# Nanobody substitutions against glutathione S-transferase GST-6.0

Target, bacterial glutathione S-transferase GST-6.0: MMKLYYAPGACSLSPHIILRETGLDFSIVRVNIKEKTTETGENFLAINPKGQVPTLVLDDGEQLTEGAVIVQYIADQNPNRNLIALPGSMKRYHQLEALNFISTELHKNFTPLFAPGTPEEYKETVRAMLLKKFQYVDSILKNQPYFVNKSDFCVADAYLFTVTNWANFVGLDLSSLTHLKDYCEKIAKRPKVQEALAAEGLLKN

Starting binder, a 115-residue nanobody (VHH): QLQLVESGGGLVQAGGSMRLSCAASRNIEFMAIGWHRQAPGKQRELVAKIALFSIKYADSVKGRFTISRDNTKNTVYLQMNSLKVEDTAVYYCAAKEIFLTKEYWGQGTQVTVSS

Predicted complex (target, then binder):
Amino acid sequence: MMKLYYAPGACSLSPHIILRETGLDFSIVRVNIKEKTTETGENFLAINPKGQVPTLVLDDGEQLTEGAVIVQYIADQNPNRNLIALPGSMKRYHQLEALNFISTELHKNFTPLFAPGTPEEYKETVRAMLLKKFQYVDSILKNQPYFVNKSDFCVADAYLFTVTNWANFVGLDLSSLTHLKDYCEKIAKRPKVQEALAAEGLLKN
Amino acid sequence: QLQLVESGGGLVQAGGSMRLSCAASRNIEFMAIGWHRQAPGKQRELVAKIALFSIKYADSVKGRFTISRDNTKNTVYLQMNSLKVEDTAVYYCAAKEIFLTKEYWGQGTQVTVSS
């Protein structure tokens, strides 16, 4: 049974969604990132010395870190759910391209907005840069229902959904991006996404 | 459902202070919560908004109003200092779930600032 170490609403939500979408057996363990402890009393730095979620621990004790990698591993464990294309296909490379874009261009640009002590002038610069990146995303979603695939949800959509919703935590106004808004509403309505959100305490039904 | 109940409104003289409370029926840690106001004959406007990593104020209230949050009590506060007659309005608490677009609104509380 795979075990996912997570924090509510953090980047660990991406692999959490994918675990539920696969229908595979797994467990989740909440981490207090600030205190570096798990909800079961473990020292998280002994589990992952980087002190970061997500961390996936496999049945044999092997572990993976980095959410963009973890979602690929999980999706590959049940290819019948079509959450990721076959290795070596061009479609797989476009999914990897999207995961990399989300990680470097969107996810990491949020870091100054989460950090204590970032000067407000710099936060406004970061918000403006993020808005431009999200305008590109919105332009893609104007022409297709998912970020990479023409007709199907895939691993990149779990990551994009997770990161896009951080705008609401940091006061980044994306309301003008109507295709992105409609897309996030559609993703949020998926039963397995709602299961992940509920399990993390991020929604009540 | 989420229920929001405002309290603390009433009559106050100009230059005075008042604290509004918005009590939520469940945990608000991962929500964006704010105060809006509507003066007679005017459109509803944002006054202040608090989320986990941001606070925003309308220009008309900066330096006079302070928004804060107590997650253990599921409550958001608006401390209003140096009140002016033009602050007279019905004040509404509004909340939005971070991963959804659904908004929740309280019934409002009247604030009246007399000269």

The site combines helical target residues, including Leu13, Phe114, Phe161, Asn165, Asn168, Phe169 and Leu197, with loop residues Pro8 and Gly9 and the C-terminal tail from Gly201 to Asn205. All three binding loops of the starting nanobody reach it: CDR1 through Arg26 and Phe30, CDR2 through Ala51 to Ser54, and CDR3 through Ile98, Phe99 and Thr101. Numbering is sequential along each chain and follows no antibody scheme.

All structures here are computed models, and the binding outcomes are predictions drawn from them, not measurements. Each candidate is built on and compared with the baseline, meaning the best design so far.

## 1. Ala32Val + Leu52Pro

The expectation is that Ala32Val + Leu52Pro strengthens binding. In CDR1, Val32 only grazes target Asn168, as alanine does. In CDR2, Pro52 takes over leucine's contact with target Phe169. Nearby, binder Ala51 loses its contact with Phe169, and binder Ser54 loses its hydrogen bond to the backbone of target Gly171.

These contacts do not explain the gain. Proline may stiffen its loop, but the two substitutions cannot be credited separately. Both enter the baseline.

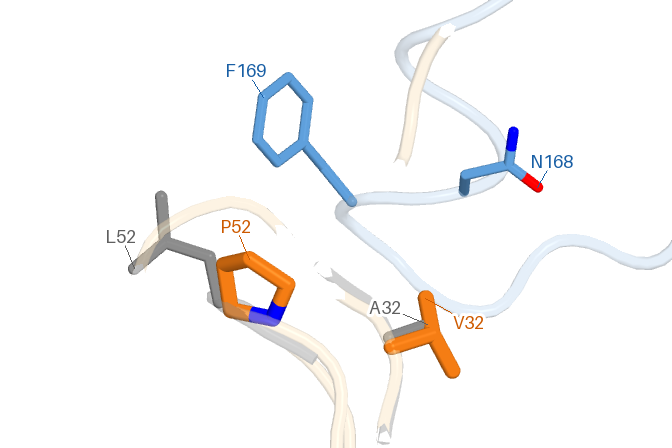
Ala32Val + Leu52Pro, with old side chains in gray, new ones in orange, and target Asn168 and Phe169 in blue. Throughout, dashed lines are the polar contacts of just the one model drawn; the text goes by what most predictions agree on, which may be fewer bonds.

## 2. Glu97Arg + Phe99Ile

With Glu97Arg + Phe99Ile in CDR3, the candidate is predicted to be a poorer binder than the baseline. Arg97 adds a hydrogen bond to the backbone of target Leu203, which glutamate only brushes. However, Phe99 fills a largely hydrophobic pocket formed by target Gly9, Leu13, Phe161, Asn165, Phe169, Leu197 and Leu202, and isoleucine reaches just Asn165 and Leu197. Binder Thr101 also stops packing against target Glu185. The underfilled pocket is a plausible cause, though the pairing leaves that unproven.

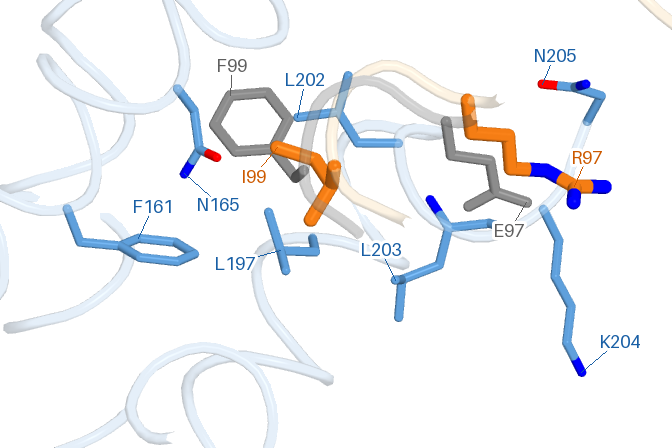
Glu97Arg + Phe99Ile beside target Phe161, Asn165, Leu197 and Leu202 to Asn205.

## 3. Phe99His

Phe99His is predicted to render the binder far less potent at binding the target. The model gives no reliable placement, so there are no new contacts to compare. Histidine keeps a flat ring but is smaller and more polar than phenylalanine, which probably suits the leucine-lined pocket poorly. The baseline keeps Phe99.

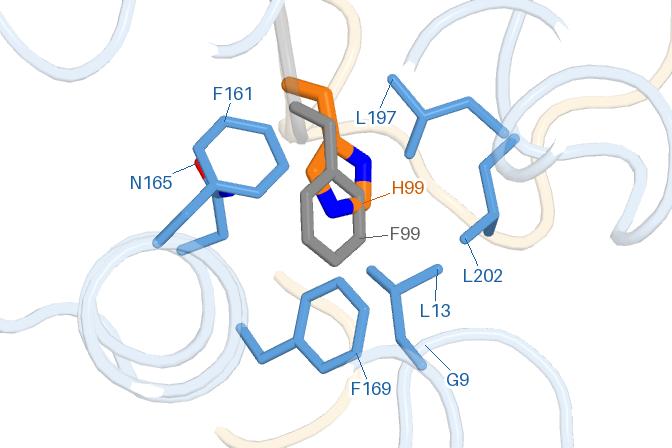
Phe99His among target residues including Leu13, Phe161, Phe169 and Leu197.

## 4. Pro52Tyr

Predicted affinity for the target after Pro52Tyr is reduced. Both residues rest against target Phe169, so the larger side chain gains no new partner, and the contacts alone do not account for the drop. CDR2 may benefit from proline's compact shape or restricted backbone. Pro52 stays.

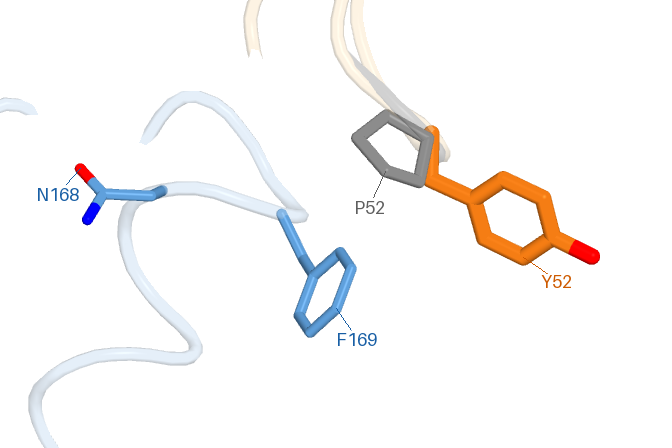
Pro52Tyr next to target Asn168 and Phe169.

## 5. Phe99Arg

Phe99Arg is expected to weaken binding greatly. No dependable bound arrangement emerges for this candidate. Arginine would bring a charged group into the space that the phenyl ring occupies among target Leu13, Phe161 and Leu197, and stripping water from that charge is likely to be costly. The substitution is dropped.

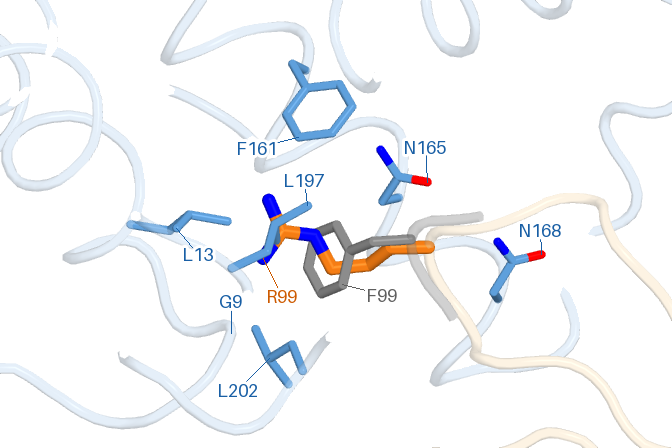
Phe99Arg laid onto the earlier design's pose, with target residues including Leu13, Phe161, Asn165 and Leu197.

## 6. Ile98Val

Ile98Val in CDR3 gives what is modelled as a better binder than the baseline. Valine keeps isoleucine's backbone hydrogen bond to target Asn168 and its packing against Asn168 and Phe169. The difference appears nearby, where binder Lys96 gains a hydrogen bond to Asn168.

Trimming a carbon while keeping a nonpolar, beta-branched side chain may let the loop settle more favorably on the helix. Val98 joins the baseline.

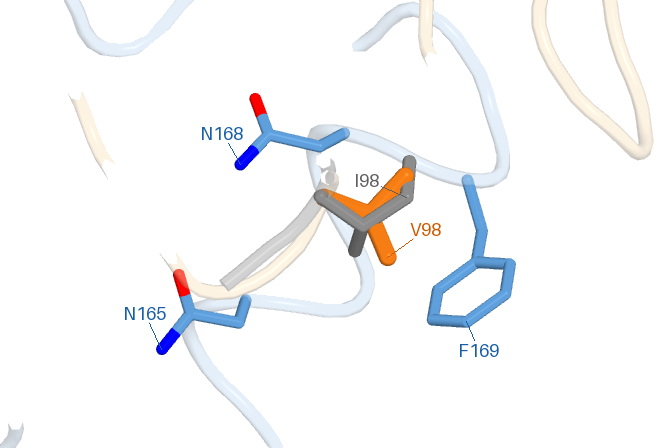
Ile98Val against target Asn165, Asn168 and Phe169.

## 7. Val98Thr

In the model, Val98Thr makes the binder less potent at binding the target. Threonine has nearly the shape of valine and retains both the backbone hydrogen bond to target Asn168 and the packing with Asn168 and Phe169. With the partners unchanged, the likely cause is polarity: a hydroxyl replaces a methyl close to an aromatic ring and may be poorly compensated for the water it gives up. Val98 is retained.

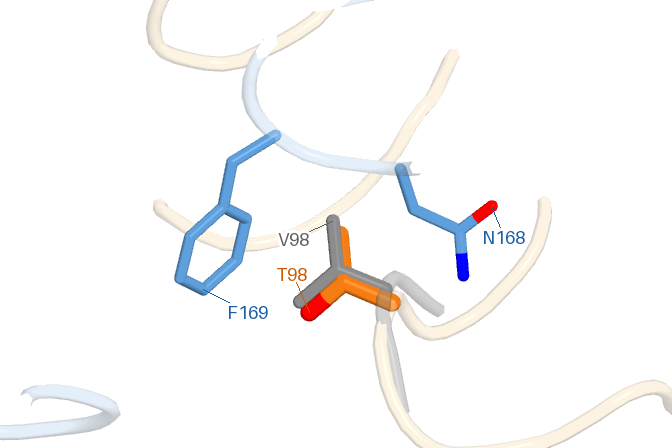
Val98Thr beside target Asn168 and Phe169.

## 8. Phe30Ser

Computed affinity after Phe30Ser is sharply reduced. From CDR1, Phe30 spans target Pro8, Phe169 and Leu202, nonpolar residues from separate parts of the chain. Serine only skims Phe169, and the hydrogen bond from binder Lys96 to target Asn168 also disappears. A short polar side chain apparently cannot cover this patch, and the baseline stands.

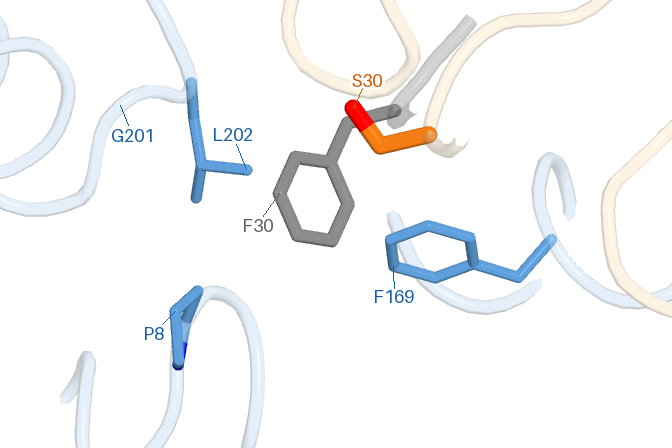
Phe30Ser with target Pro8, Phe169, Gly201 and Leu202.

## 9. Phe99Leu

The prediction is that Phe99Leu weakens binding severely. Leucine holds on to target Asn165, Leu197 and Leu202 but misses Gly9, Leu13, Phe161 and Phe169, as well as Thr162, which Phe99 also touches in this baseline. Binder Lys96 loses its bond to target Asn168. Hydrophobicity alone seems insufficient here without the reach and flat face of the ring. Phe99 remains.

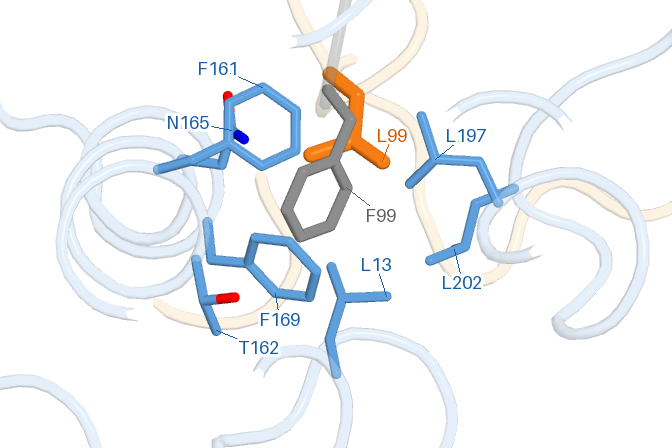
Phe99Leu among target residues including Leu13, Phe161, Asn165, Leu197 and Leu202.

## 10. Val98Leu

With Val98Leu, the binder is expected to be poorer than the baseline. Leucine preserves the backbone hydrogen bond to target Asn168 and still lies against Asn168 and Phe169, but binder Lys96 no longer bonds to Asn168. That bond is also absent with isoleucine, suggesting that extra bulk at position 98 disturbs the neighboring geometry. The baseline keeps valine.

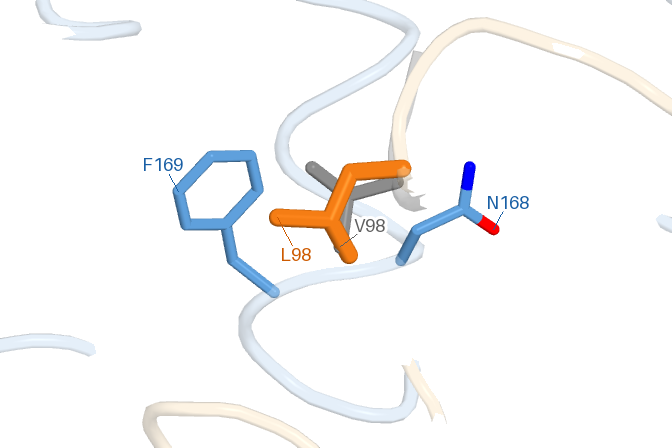
Val98Leu next to target Asn168 and Phe169.

## 11. Phe99Trp

Phe99Trp is computed to leave the binder less potent at binding the target. Tryptophan touches all the pocket residues that phenylalanine does, and binder Ala51 regains contact with target Phe169, so lost contacts do not explain the result. The larger ring system may fit with some strain or bury its NH unfavorably. The penalty is milder than with leucine, but the substitution is not carried forward.

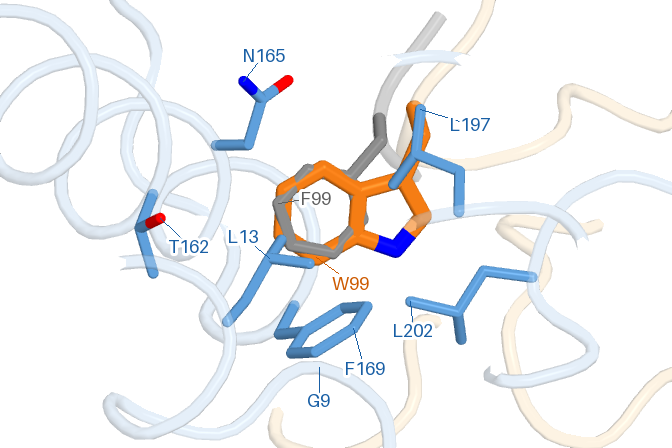
Phe99Trp among target residues including Gly9, Leu13, Thr162, Phe169 and Leu202.

## 12. Lys96Asn + Phe99Ser

Modelled affinity after Lys96Asn + Phe99Ser is greatly reduced. The candidate cannot be placed on the target with confidence. It replaces both the CDR3 lysine that bonds to target Asn168 and the ring that fills the pocket. The other results at position 99 make serine a strong suspect, but the share due to Asn96 is unknown. Neither substitution is kept.

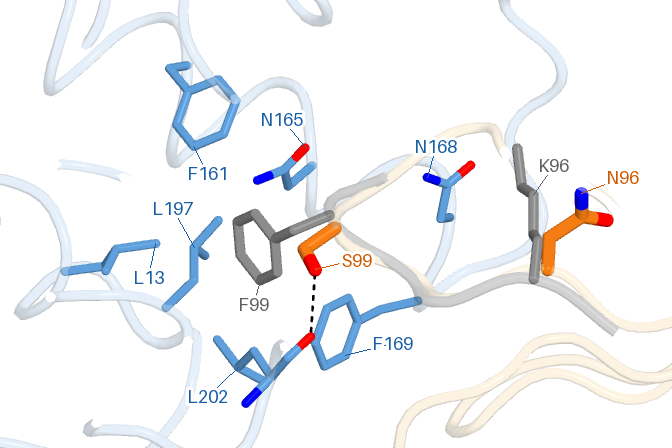
Lys96Asn + Phe99Ser with target residues including Leu13, Phe161, Asn168 and Phe169.

## 13. Glu29Trp + Phe30Ile

Glu29Trp + Phe30Ile is expected to weaken binding by a wide margin. Neither glutamate nor tryptophan at CDR1 position 29 makes a lasting target contact. Ile30 keeps target Leu202 but gives up Pro8 and Phe169, and binder Lys96 loses its bond to target Asn168. The reduced coverage resembles that of Phe30Ser, although an indirect cost from Trp29 cannot be excluded. The baseline is unchanged.

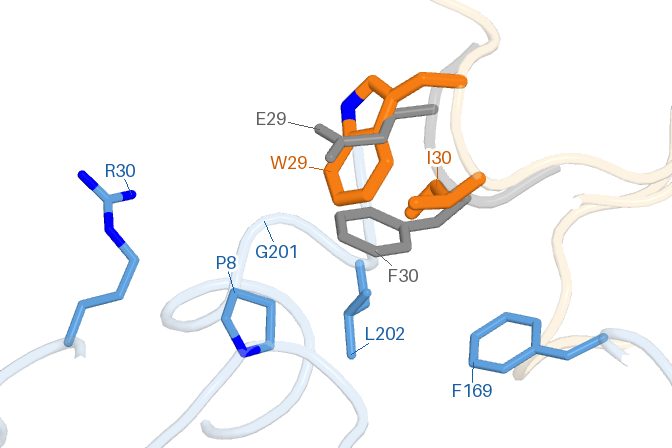
Glu29Trp + Phe30Ile near target Pro8, Arg30, Phe169, Gly201 and Leu202.

## 14. Phe30Trp

Phe30Trp gives a predicted binder far poorer than the baseline. Despite its size, tryptophan contacts only target Phe169, losing Pro8 and Leu202. The bond between binder Lys96 and target Asn168 goes too. The patch seems to select for shape, since a bigger aromatic group covers less of it. Phe30 stays.

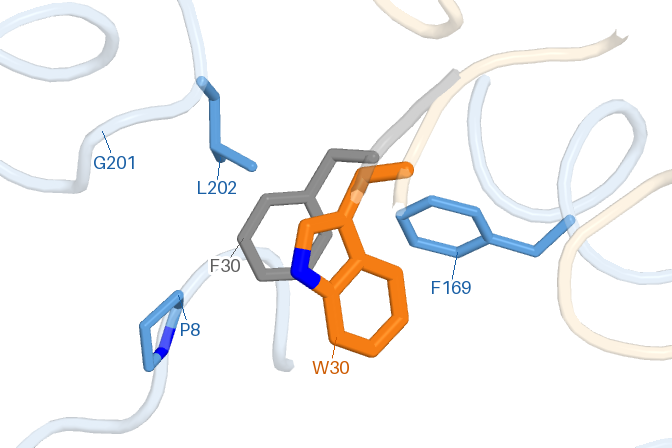
Phe30Trp beside target Pro8, Phe169, Gly201 and Leu202.

## 15. Glu97Tyr

Glu97Tyr is predicted to render the binder more potent at binding the target. Glutamate at this CDR3 position makes only glancing contact with target Leu202, Leu203 and Lys204, whereas tyrosine lies against Leu203 and Lys204. Its ring probably offers a better surface for the leucine and for the aliphatic stem of the lysine. Binder Arg26 loses its own contact with Lys204, apparently an affordable trade. Tyr97 enters the baseline.

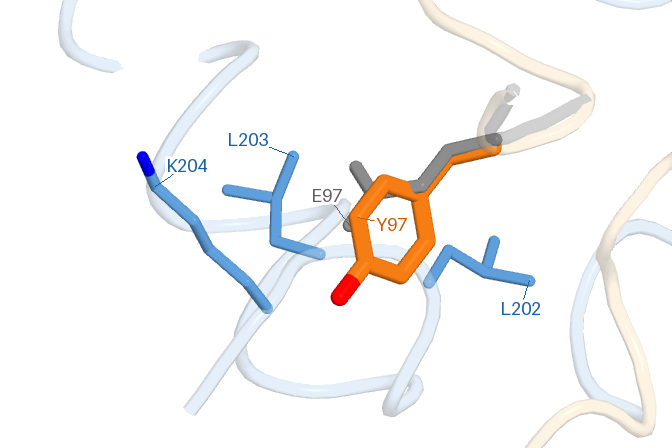
Glu97Tyr along target Leu202, Leu203 and Lys204.

## 16. Val98Asn

Expected affinity after Val98Asn is steeply reduced. Asparagine only brushes target Asn168, losing the backbone hydrogen bond and valine's packing, and the binder shifts on the target. Binder Phe99 leaves target Gly9 and picks up target Thr164, Lys181 and Cys184. Binder Lys96 and Tyr97 lose their holds on target Asn168 and Leu203, respectively. This suggests that a compact nonpolar residue at position 98 helps keep CDR3 in register. Val98 is kept.

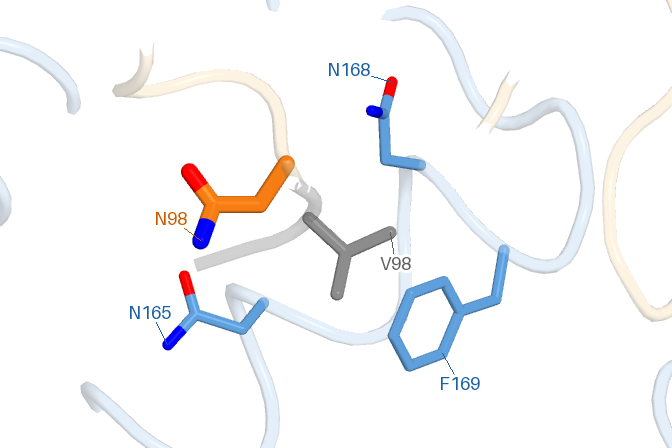
Val98Asn with target Asn165, Asn168 and Phe169.

## The resulting design

The best design overall is candidate 15, carrying Ala32Val + Leu52Pro + Glu97Tyr + Ile98Val. It is predicted to bind far better than the starting nanobody, and its interface is modelled with confidence.

Final sequence: QLQLVESGGGLVQAGGSMRLSCAASRNIEFMVIGWHRQAPGKQRELVAKIAPFSIKYADSVKGRFTISRDNTKNTVYLQMNSLKVEDTAVYYCAAKYVFLTKEYWGQGTQVTVSS

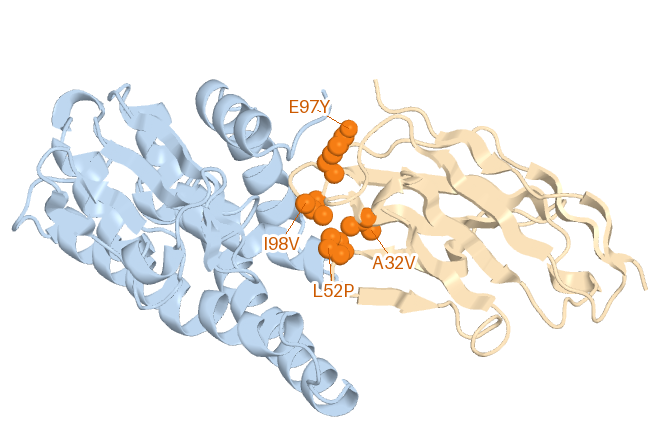
The whole final complex, with the target in pale blue, the binder in pale orange, and the side chains that differ from the start as orange spheres.

## What this target wants from a binder

The predictions favor a closely fitted nonpolar surface around target Phe169. Binder Phe99 fills the adjoining pocket, and binder Phe30 bridges target Pro8, Phe169 and Leu202. Phenylalanine is preferred over every alternative tried at both positions. Position 98 does best with valine, small and nonpolar, with its backbone and binder Lys96 both hydrogen bonded to target Asn168. At position 97, the predictions favor tyrosine against the target's tail. Proline is preferred to tyrosine at position 52, though its original gain is shared with Val32.

Binder Phe53 adds packing against target Phe114, Phe169 and Val170 and a backbone hydrogen bond with Phe169, while binder Thr101 bonds to target Glu185. Neither is varied, so their preferences remain open.

The predictions argue against smaller, polar or charged replacements for Phe30 and Phe99, against enlarging either to tryptophan, and against added bulk or polarity at position 98.